Researcher: The target is a DUF559 domain-containing protein from Stieleria neptunia.

Target sequence: MLRNRRCRNQKFRREYPIAPYTVDFCCVDLKLIVEVDGKQLQTDEGRQYDQRRDQYLAEQGYQVVRIPGYEALRNPAAVRHQIEHAIDALL

Starting binder sequence: ESIEDIFWKLLEKYRETKDEEAFLKDLQEEAEEYKGKEEDEKDLYRLAILFIYIILNEEEEEQQ

Predicted complex (target, then binder):
């Protein structure tokens, strides 16, 4: 069983609530968040919101991996490796 | 028909064709026709990541 976890066999939940926020994907057992970056909204308020959110998630013990959305379409193998690497670092 | 319903139909097609590029292209086209806003772009990317998680983990774990 443990050796059958080559894909790490981690369960991710979609649109997982960590109030007051909701995250794109969360592996609850590892407190790992996967966020999709799809646009470059770089307003001062947007940047401050992201900073507060990231700080709160870190205070709750979560690690956040941000994935450029276009990479999921163009280079899925690289995205998989990024996720697996993040999981391995937390096992 | 929701974008999730479309996703599962495309995944079935992928399992027959094994054409990863076709899956992602078809998904992108369906999402764009369904909506045209930036919020829909993120939904597309989330589904692409779900696809990566499902099919690559399945191939790694395979029983058959």
């Amino acid at each position: 069983m443990l050796r059958n976890r080559r894909c790490r066999n981690q369960k991710f939940r979609r649109e997982y609530p960590i109030a007051p926020y909701t995250v794109d994907f969360c592996c609850v057992d590892l407190k790992l968040i996967v966020e999709v970056d799809g646009k470059q909204l770089q307003t001062d308020e947007g940047r401050q919101y992201d900073q507060r959110r990231d700080q709160y998630l870190a205070e709750q013990g979560y690690q956040v991996v941000r994935i450029p959305g276009y990479e999921a379409l163009r280079n899925p193998a690289a995205v998989r490796h990024q996720i697996e690497h993040a999981i391995d670092a937390l096992l | 028909e929701s974008i999730e319903d479309i996703f599962w139909k495309l995944l079935e097609k992928y399992r027959e064709t094994k054409d990863e590029e076709a899956f992602l292209k078809d998904l992108q086209e369906e999402a764009e026709e369904y909506k045209g806003k930036e919020e829909d772009e993120k939904d597309l990317y989330r589904l692409a990541i779900l696809f990566i998680y499902i099919i690559l983990n399945e191939e790694e774990e395979e029983q058959q």

Modeller: The structures and effects on binding are all computed, so take them as plausible estimates rather than measurements.

Researcher: What does Y53L, in the binder's third helix, do?

Modeller: It is expected to help. Tyr53 rests against the target's Phe12, while leucine also reaches Cys7, Phe25 and Ile83. The smaller, nonpolar side chain probably fits this hydrophobic patch better. This design becomes the baseline, on which mutations are made and judged.

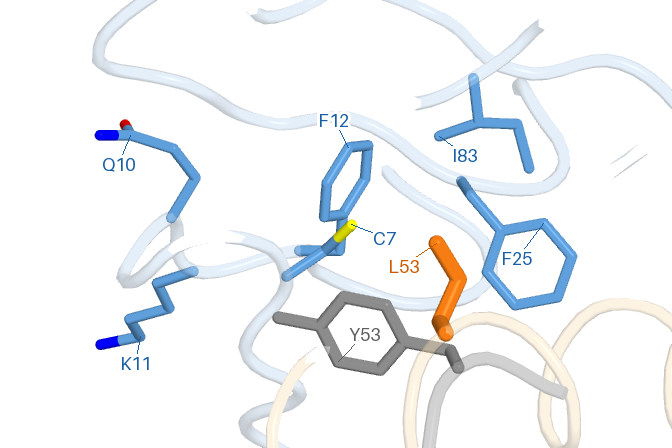
Y53L is shown with the old side chain in gray, the new in orange, and target residues including Phe12, Phe25 and Ile83 in blue. Dashes in these pictures mark polar contacts in a single prediction; the discussion ignores those that don't recur across predictions.

Researcher: What about W8E in the first helix with L50Y in the third?

Modeller: The pair is predicted to be harmless, without a gain. Position 8 has no lasting target contact either way, and Tyr50 covers the target's Arg14 and Phe25 as leucine does. The larger ring finds no new partner, and the baseline stays.

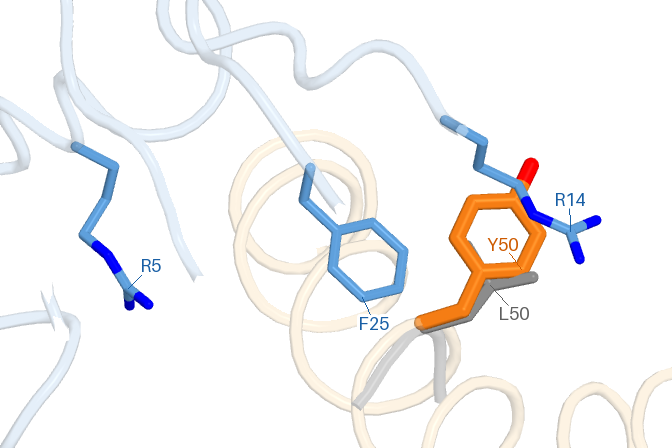
L50Y is shown with target Arg5, Arg14 and Phe25.

Researcher: And Q28K, in the second helix?

Modeller: Predicted affinity hardly moves. Gln28 only grazes the target's Leu73, so little seems to be lost when lysine fails to hold a contact. Glutamine stays.

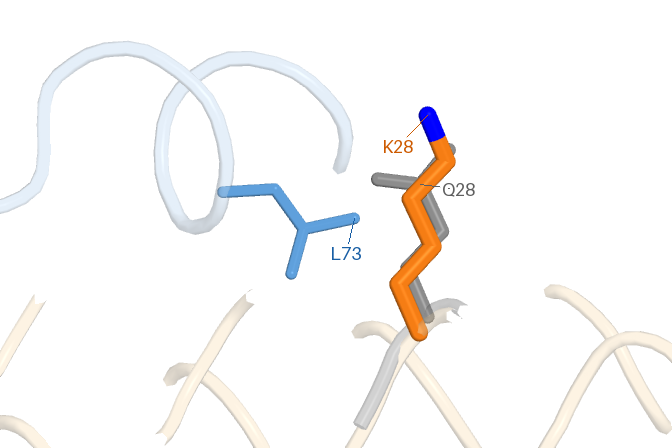
Q28K appears with target Leu73.

Researcher: How does E60R, late in the third helix, fare?

Modeller: This mutation is expected to enhance affinity. Glu60 merely brushes the target's Cys7 and Arg8. Arginine instead hydrogen-bonds to Gln10 and forms salt bridges with Glu84 and Asp88, which lie a turn apart on a target helix. A long, positive side chain plausibly suits that acidic surface. Binder Leu56 also gains contact with target Ile83. E60R joins the baseline.

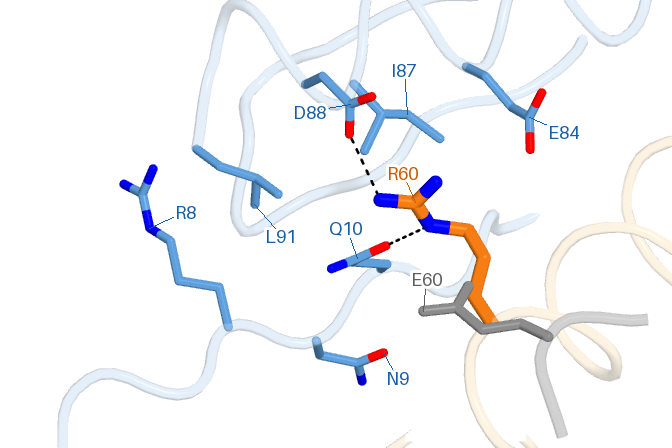
E60R is shown with target residues including Gln10, Glu84 and Asp88.

Researcher: Suppose E38D, in a binder loop, comes with R60T.

Modeller: Together they are expected to hurt. Neither acid at 38 engages the target. Thr60 lies against the target's Arg5, Arg8 and Asn9, giving up arginine's hydrogen bond and salt bridges. That loss is a likely cause, though this round doesn't separate the mutations. Neither is kept.

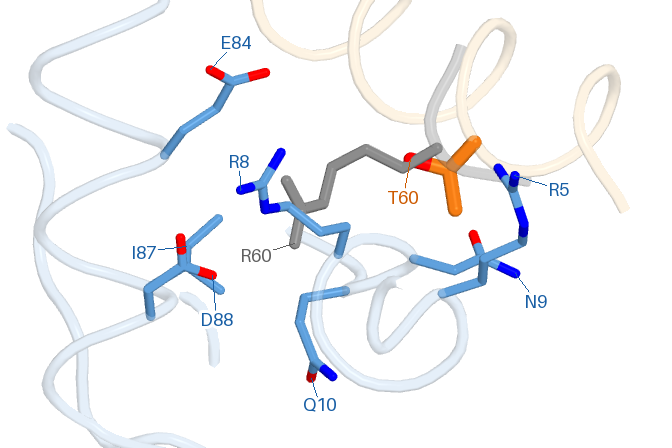
R60T appears with target residues including Arg5, Arg8, Asn9 and Glu84.

Researcher: What happens with N57R in the third helix?

Modeller: It is predicted to be neutral. Asn57 lightly touches the target's Gln10 and Lys11, and arginine puts its positive charge near that of Lys11. Any repulsion appears tolerable, but the baseline keeps asparagine.

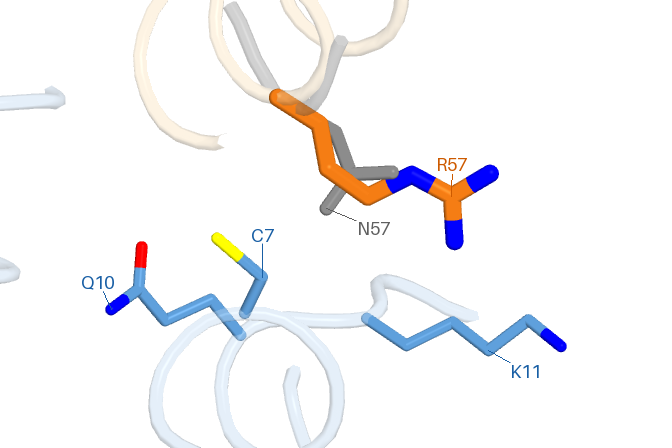
N57R is shown with target Cys7, Gln10 and Lys11.

Researcher: And E38P, back in the loop?

Modeller: No real change is expected. Neither residue holds a target contact, and the loop apparently accommodates proline's restricted backbone. Glu38 remains.

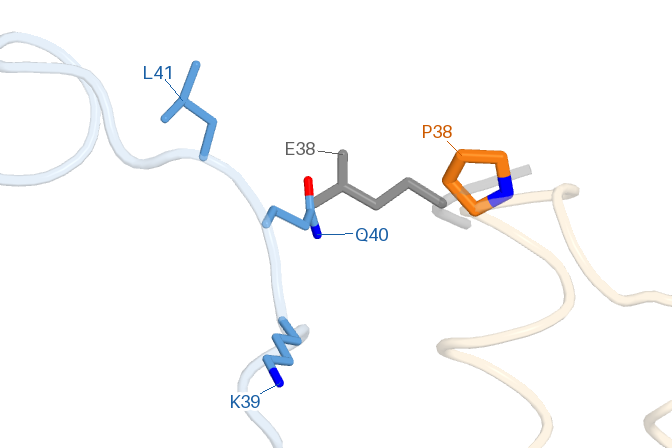
E38P appears with target Lys39, Gln40 and Leu41.

Researcher: What do L50E and R60E do together?

Modeller: They are predicted to be harmful. Glu50 keeps leucine's contact with target Phe25 and turns the one with Arg14 into a salt bridge. Glu60, however, leaves the target's Gln10, Glu84 and Asp88 for Arg8 and Asn9. This reverses a mutation that is favorable alone, and the new bridge apparently doesn't compensate. Both are dropped.

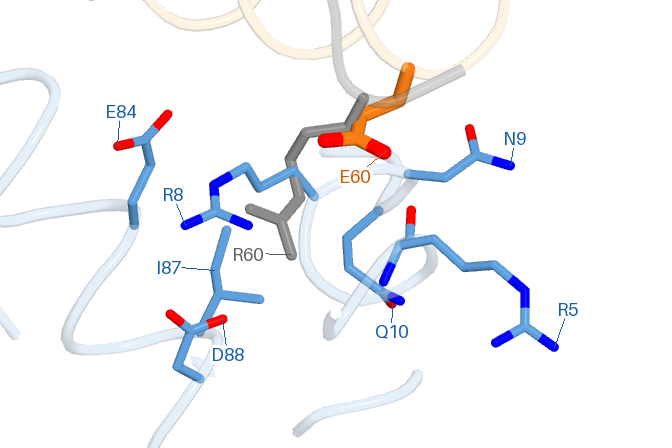
R60E is shown with target residues including Arg8, Asn9, Glu84 and Asp88.

Researcher: How about R46K in the third helix?

Modeller: That is expected to neither help nor hurt. Lysine preserves arginine's salt bridge to target Asp24 and its packing against Val36, and adds a bridge to Glu15. Meanwhile binder Arg60 loses its bridge to target Glu84. Either positive residue seems to serve at 46, and arginine stays.

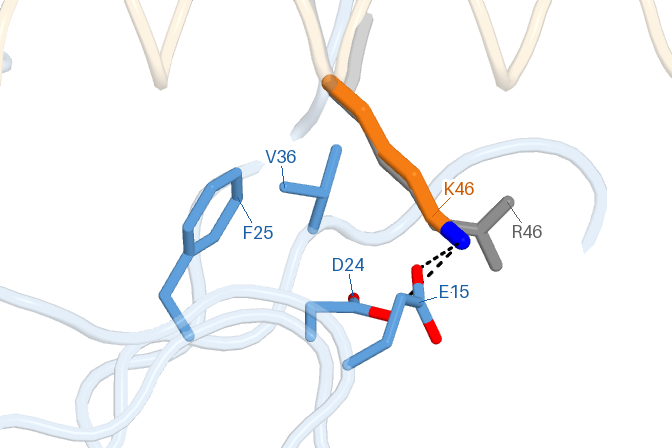
R46K appears with target Glu15, Asp24, Phe25 and Val36.

Researcher: Take L24M in the second helix with L56H in the third.

Modeller: The predicted effect is negligible. Met24 adds target Leu73 to the existing Pro76 contact. Leu56 lies against the target's Arg80, Ile83 and Glu84, whereas histidine touches Glu84 and Ile87 and hydrogen-bonds to Gln10 and Glu84. Binder Arg60 loses its bridge to that glutamate, so gains and losses may cancel. The baseline is unchanged.

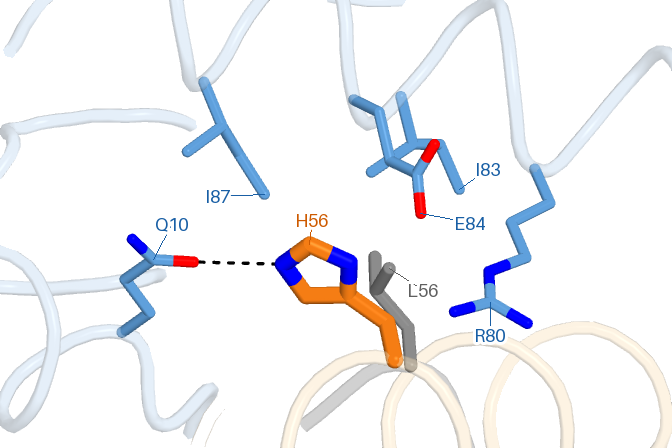
L56H is shown with target Gln10, Arg80, Ile83, Glu84 and Ile87.

Researcher: What does E4D do in the first helix?

Modeller: It is predicted to be harmless. Aspartate is shorter than glutamate but still forms the salt bridge with target Arg14. With no advantage, it isn't adopted.

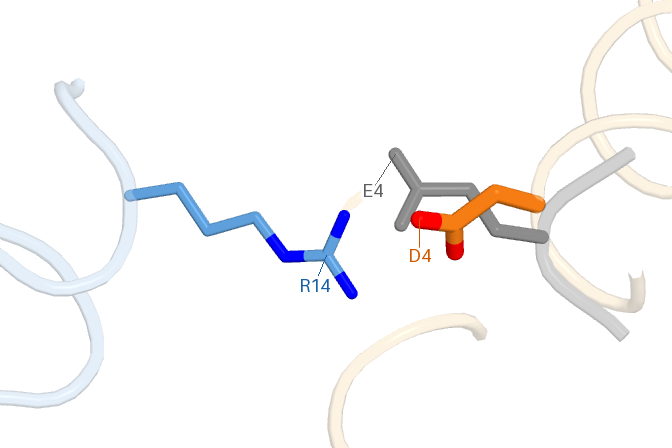
E4D appears with target Arg14.

Researcher: And L24I with E59R, in the second and third helices?

Modeller: Affinity is expected to stay about level. Ile24 keeps target Pro76 and gains Leu73, which binder Ala48 lets go. Arg59 replaces a salt bridge to target Arg80 with a nearby like charge, and binder Arg60 loses its bridge to target Glu84. The contacts don't explain why those losses cost so little. Neither mutation is retained.

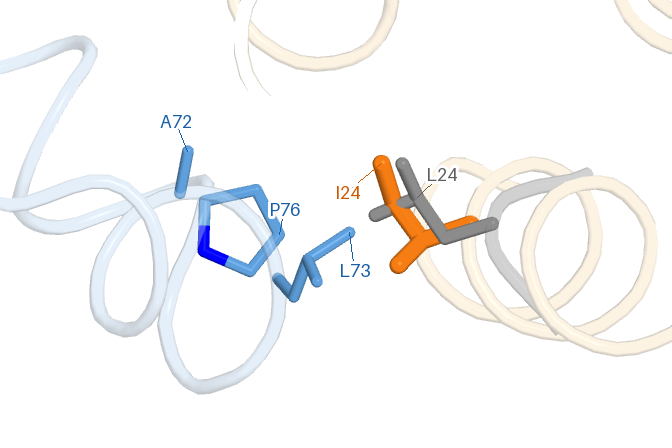
L24I is shown with target Ala72, Leu73 and Pro76.

Researcher: What if Q28I accompanies R46K?

Modeller: The combination is predicted to make little difference. In the current baseline Gln28 rests on target Leu73, and isoleucine does likewise. Lys46 again bridges to target Glu15 as well as Asp24. Both largely preserve existing roles, and the baseline stands.

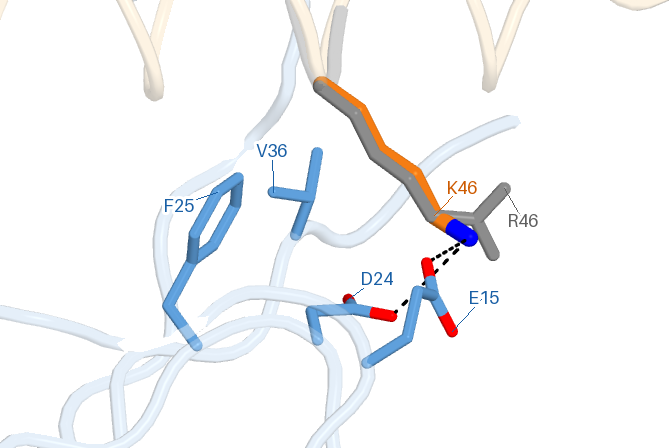
R46K is drawn with target Glu15, Asp24, Phe25 and Val36.

Researcher: How about E4D with R46F?

Modeller: This pair is expected to reduce affinity. Phe46 lies against the target's Arg14, Glu15, Asp24 and Phe25, but cannot make arginine's salt bridge to Asp24. Binder Asp4 now only skims Arg14. Since E4D alone is neutral, the likelier culprit is the uncharged ring among charged neighbors. Both are discarded.

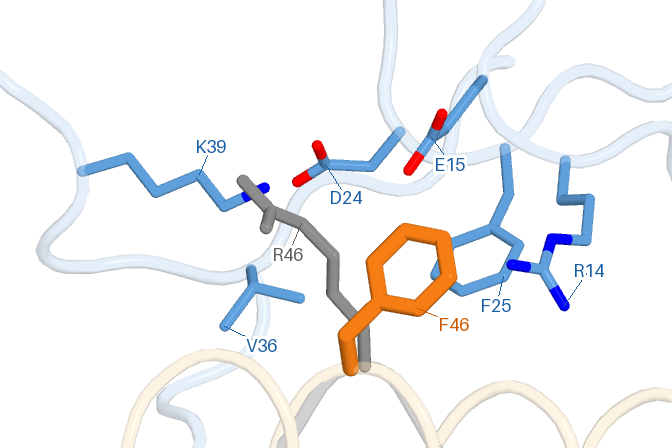
R46F appears with target residues including Arg14, Glu15, Asp24 and Phe25.

Researcher: What comes of L44R and I49M, both in the third helix?

Modeller: They are predicted to be helpful. Like isoleucine, Met49 contacts the target's Phe25, Val36 and Ile67, but it exchanges Ala72 for Val34, Val79 and Ile83. Its longer, flexible chain may fill this hydrophobic pocket more fully. Arg44 has a lighter hold on target Leu73 than leucine does.

The binder's second helix gains contacts too: Glu20 with target Arg80, Leu24 with target Ala77, and a hydrogen bond from Gln28 to the backbone of target Arg74. Binder Glu4 and Glu59 lose their salt bridges. Neither mutation can take sole credit, and both enter the baseline.

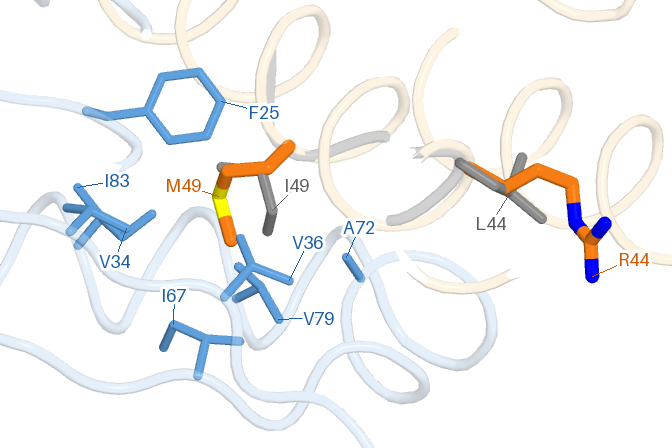
I49M and L44R are shown with target residues including Phe25, Val34, Val79 and Ile83.

Researcher: And A31K, in the second helix?

Modeller: It is expected to hurt. Ala31 sits against target Leu73, while lysine finds no stable partner. The new contacts of binder Glu20, Leu24 and Gln28 disappear, although Glu4 regains its bridge. A small side chain may be what lets this helix settle close to the target. Alanine stays.

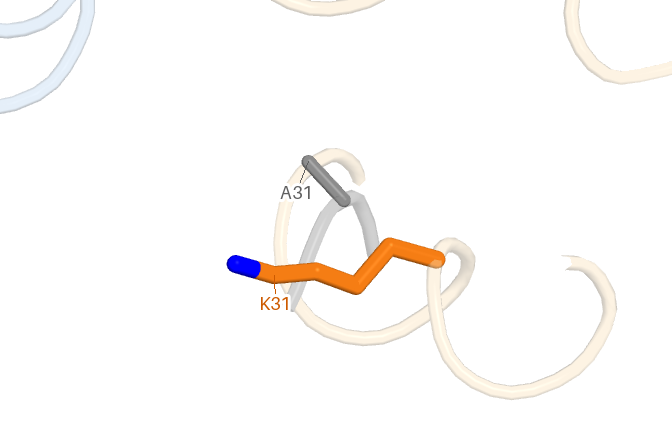
A31K is shown with the old binder laid onto the new pose and no target residue near enough to draw.

Researcher: What about L50R with I55A, both in the third helix?

Modeller: These are expected to enhance affinity. Leu50 now touches only target Phe25. Arginine keeps that contact and adds Arg14, despite bringing like charges together. Position 55 has no persistent target contact before or after. The contacts don't clearly explain the gain or say which mutation supplies it. Both are carried forward.

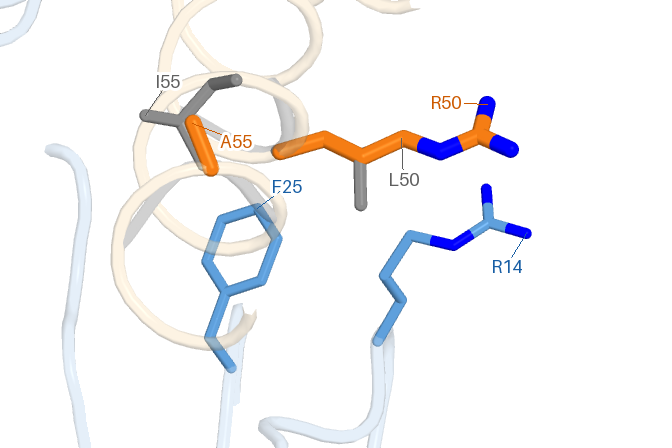
L50R and I55A appear with target Arg14 and Phe25.

Researcher: What does M49V do?

Modeller: It is predicted to be harmful. Valine retains the target's Phe25 and Val36 but loses Val34, Ile67, Val79 and Ile83. As a lone mutation, it supports the idea that reach into this pocket matters. Methionine remains.

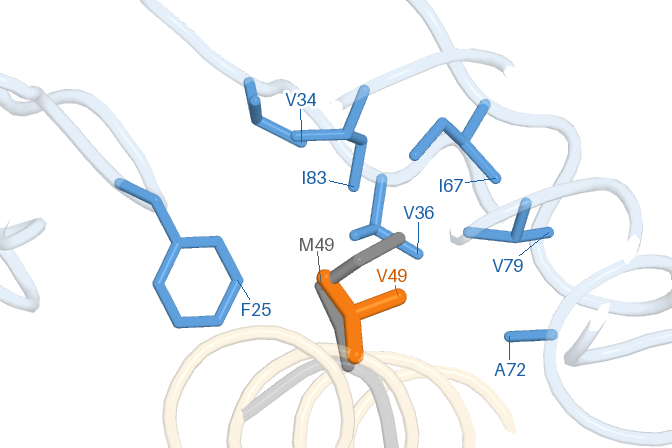
M49V is shown with target residues including Phe25, Val36, Ile67 and Ile83.

Researcher: How does Y45E, in the third helix, fare?

Modeller: Little change in affinity is expected. Tyr45 lies against the target's Val36, Gly69, Tyr70 and Leu73. Glutamate keeps Gly69 and Leu73 and hydrogen-bonds to the Tyr70 backbone, while binder Arg46 picks up Val36. These may offset the missing ring. The baseline keeps tyrosine.

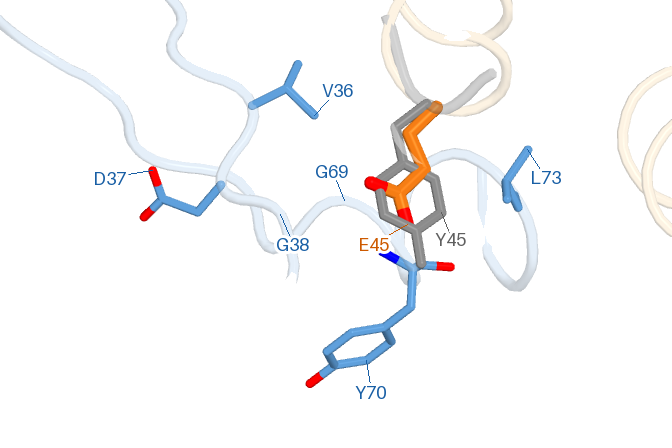
Y45E appears with target residues including Val36, Gly69, Tyr70 and Leu73.

Researcher: Which design is best overall?

Modeller: The one carrying L44R, I49M, L50R, Y53L, I55A and E60R. It is predicted to be far better than the start, with a confidently modelled interface.

Its sequence is: ESIEDIFWKLLEKYRETKDEEAFLKDLQEEAEEYKGKEEDEKDRYRLAMRFILIALNEEREEQQ

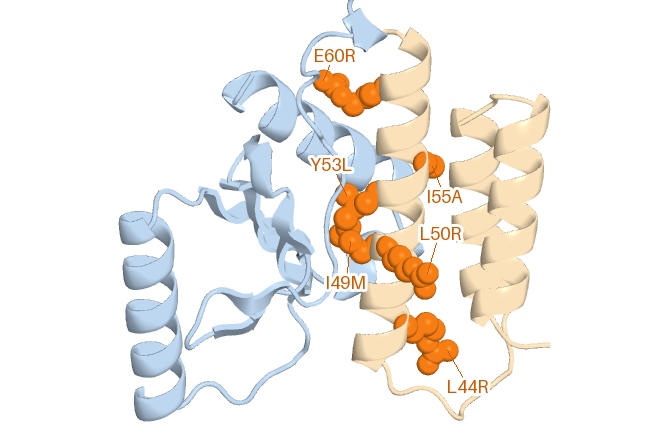
The final complex is shown with the target in pale blue, the binder in pale orange, and side chains that differ from the start as orange spheres.

Researcher: So what does this target want from a binder?

Modeller: The predictions favor a helix with a hydrophobic center and positive residues on either side. Long, flexible Met49 reaches the target pocket lined by Phe25, Val34, Val36, Ile67, Val79 and Ile83, and leucine at 53 suits the adjoining patch by target Phe12 better than tyrosine. Binder Ala48, Ile52 and Leu56 extend that face. At the flanks, arginine or lysine at 46 pairs with target Asp24, and Arg60 meets the target's Gln10, Glu84 and Asp88.

The binder's second helix adds support, with small Ala31 against target Leu73 and further contacts from Glu20, Leu24 and Gln28. Arg50 and Ala55 are supported only as a pair, while binder positions 38, 45 and 57 show some latitude.

The predictions argue against shortening 49 to valine, putting lysine at 31, or giving up the positive charge at 46 or 60.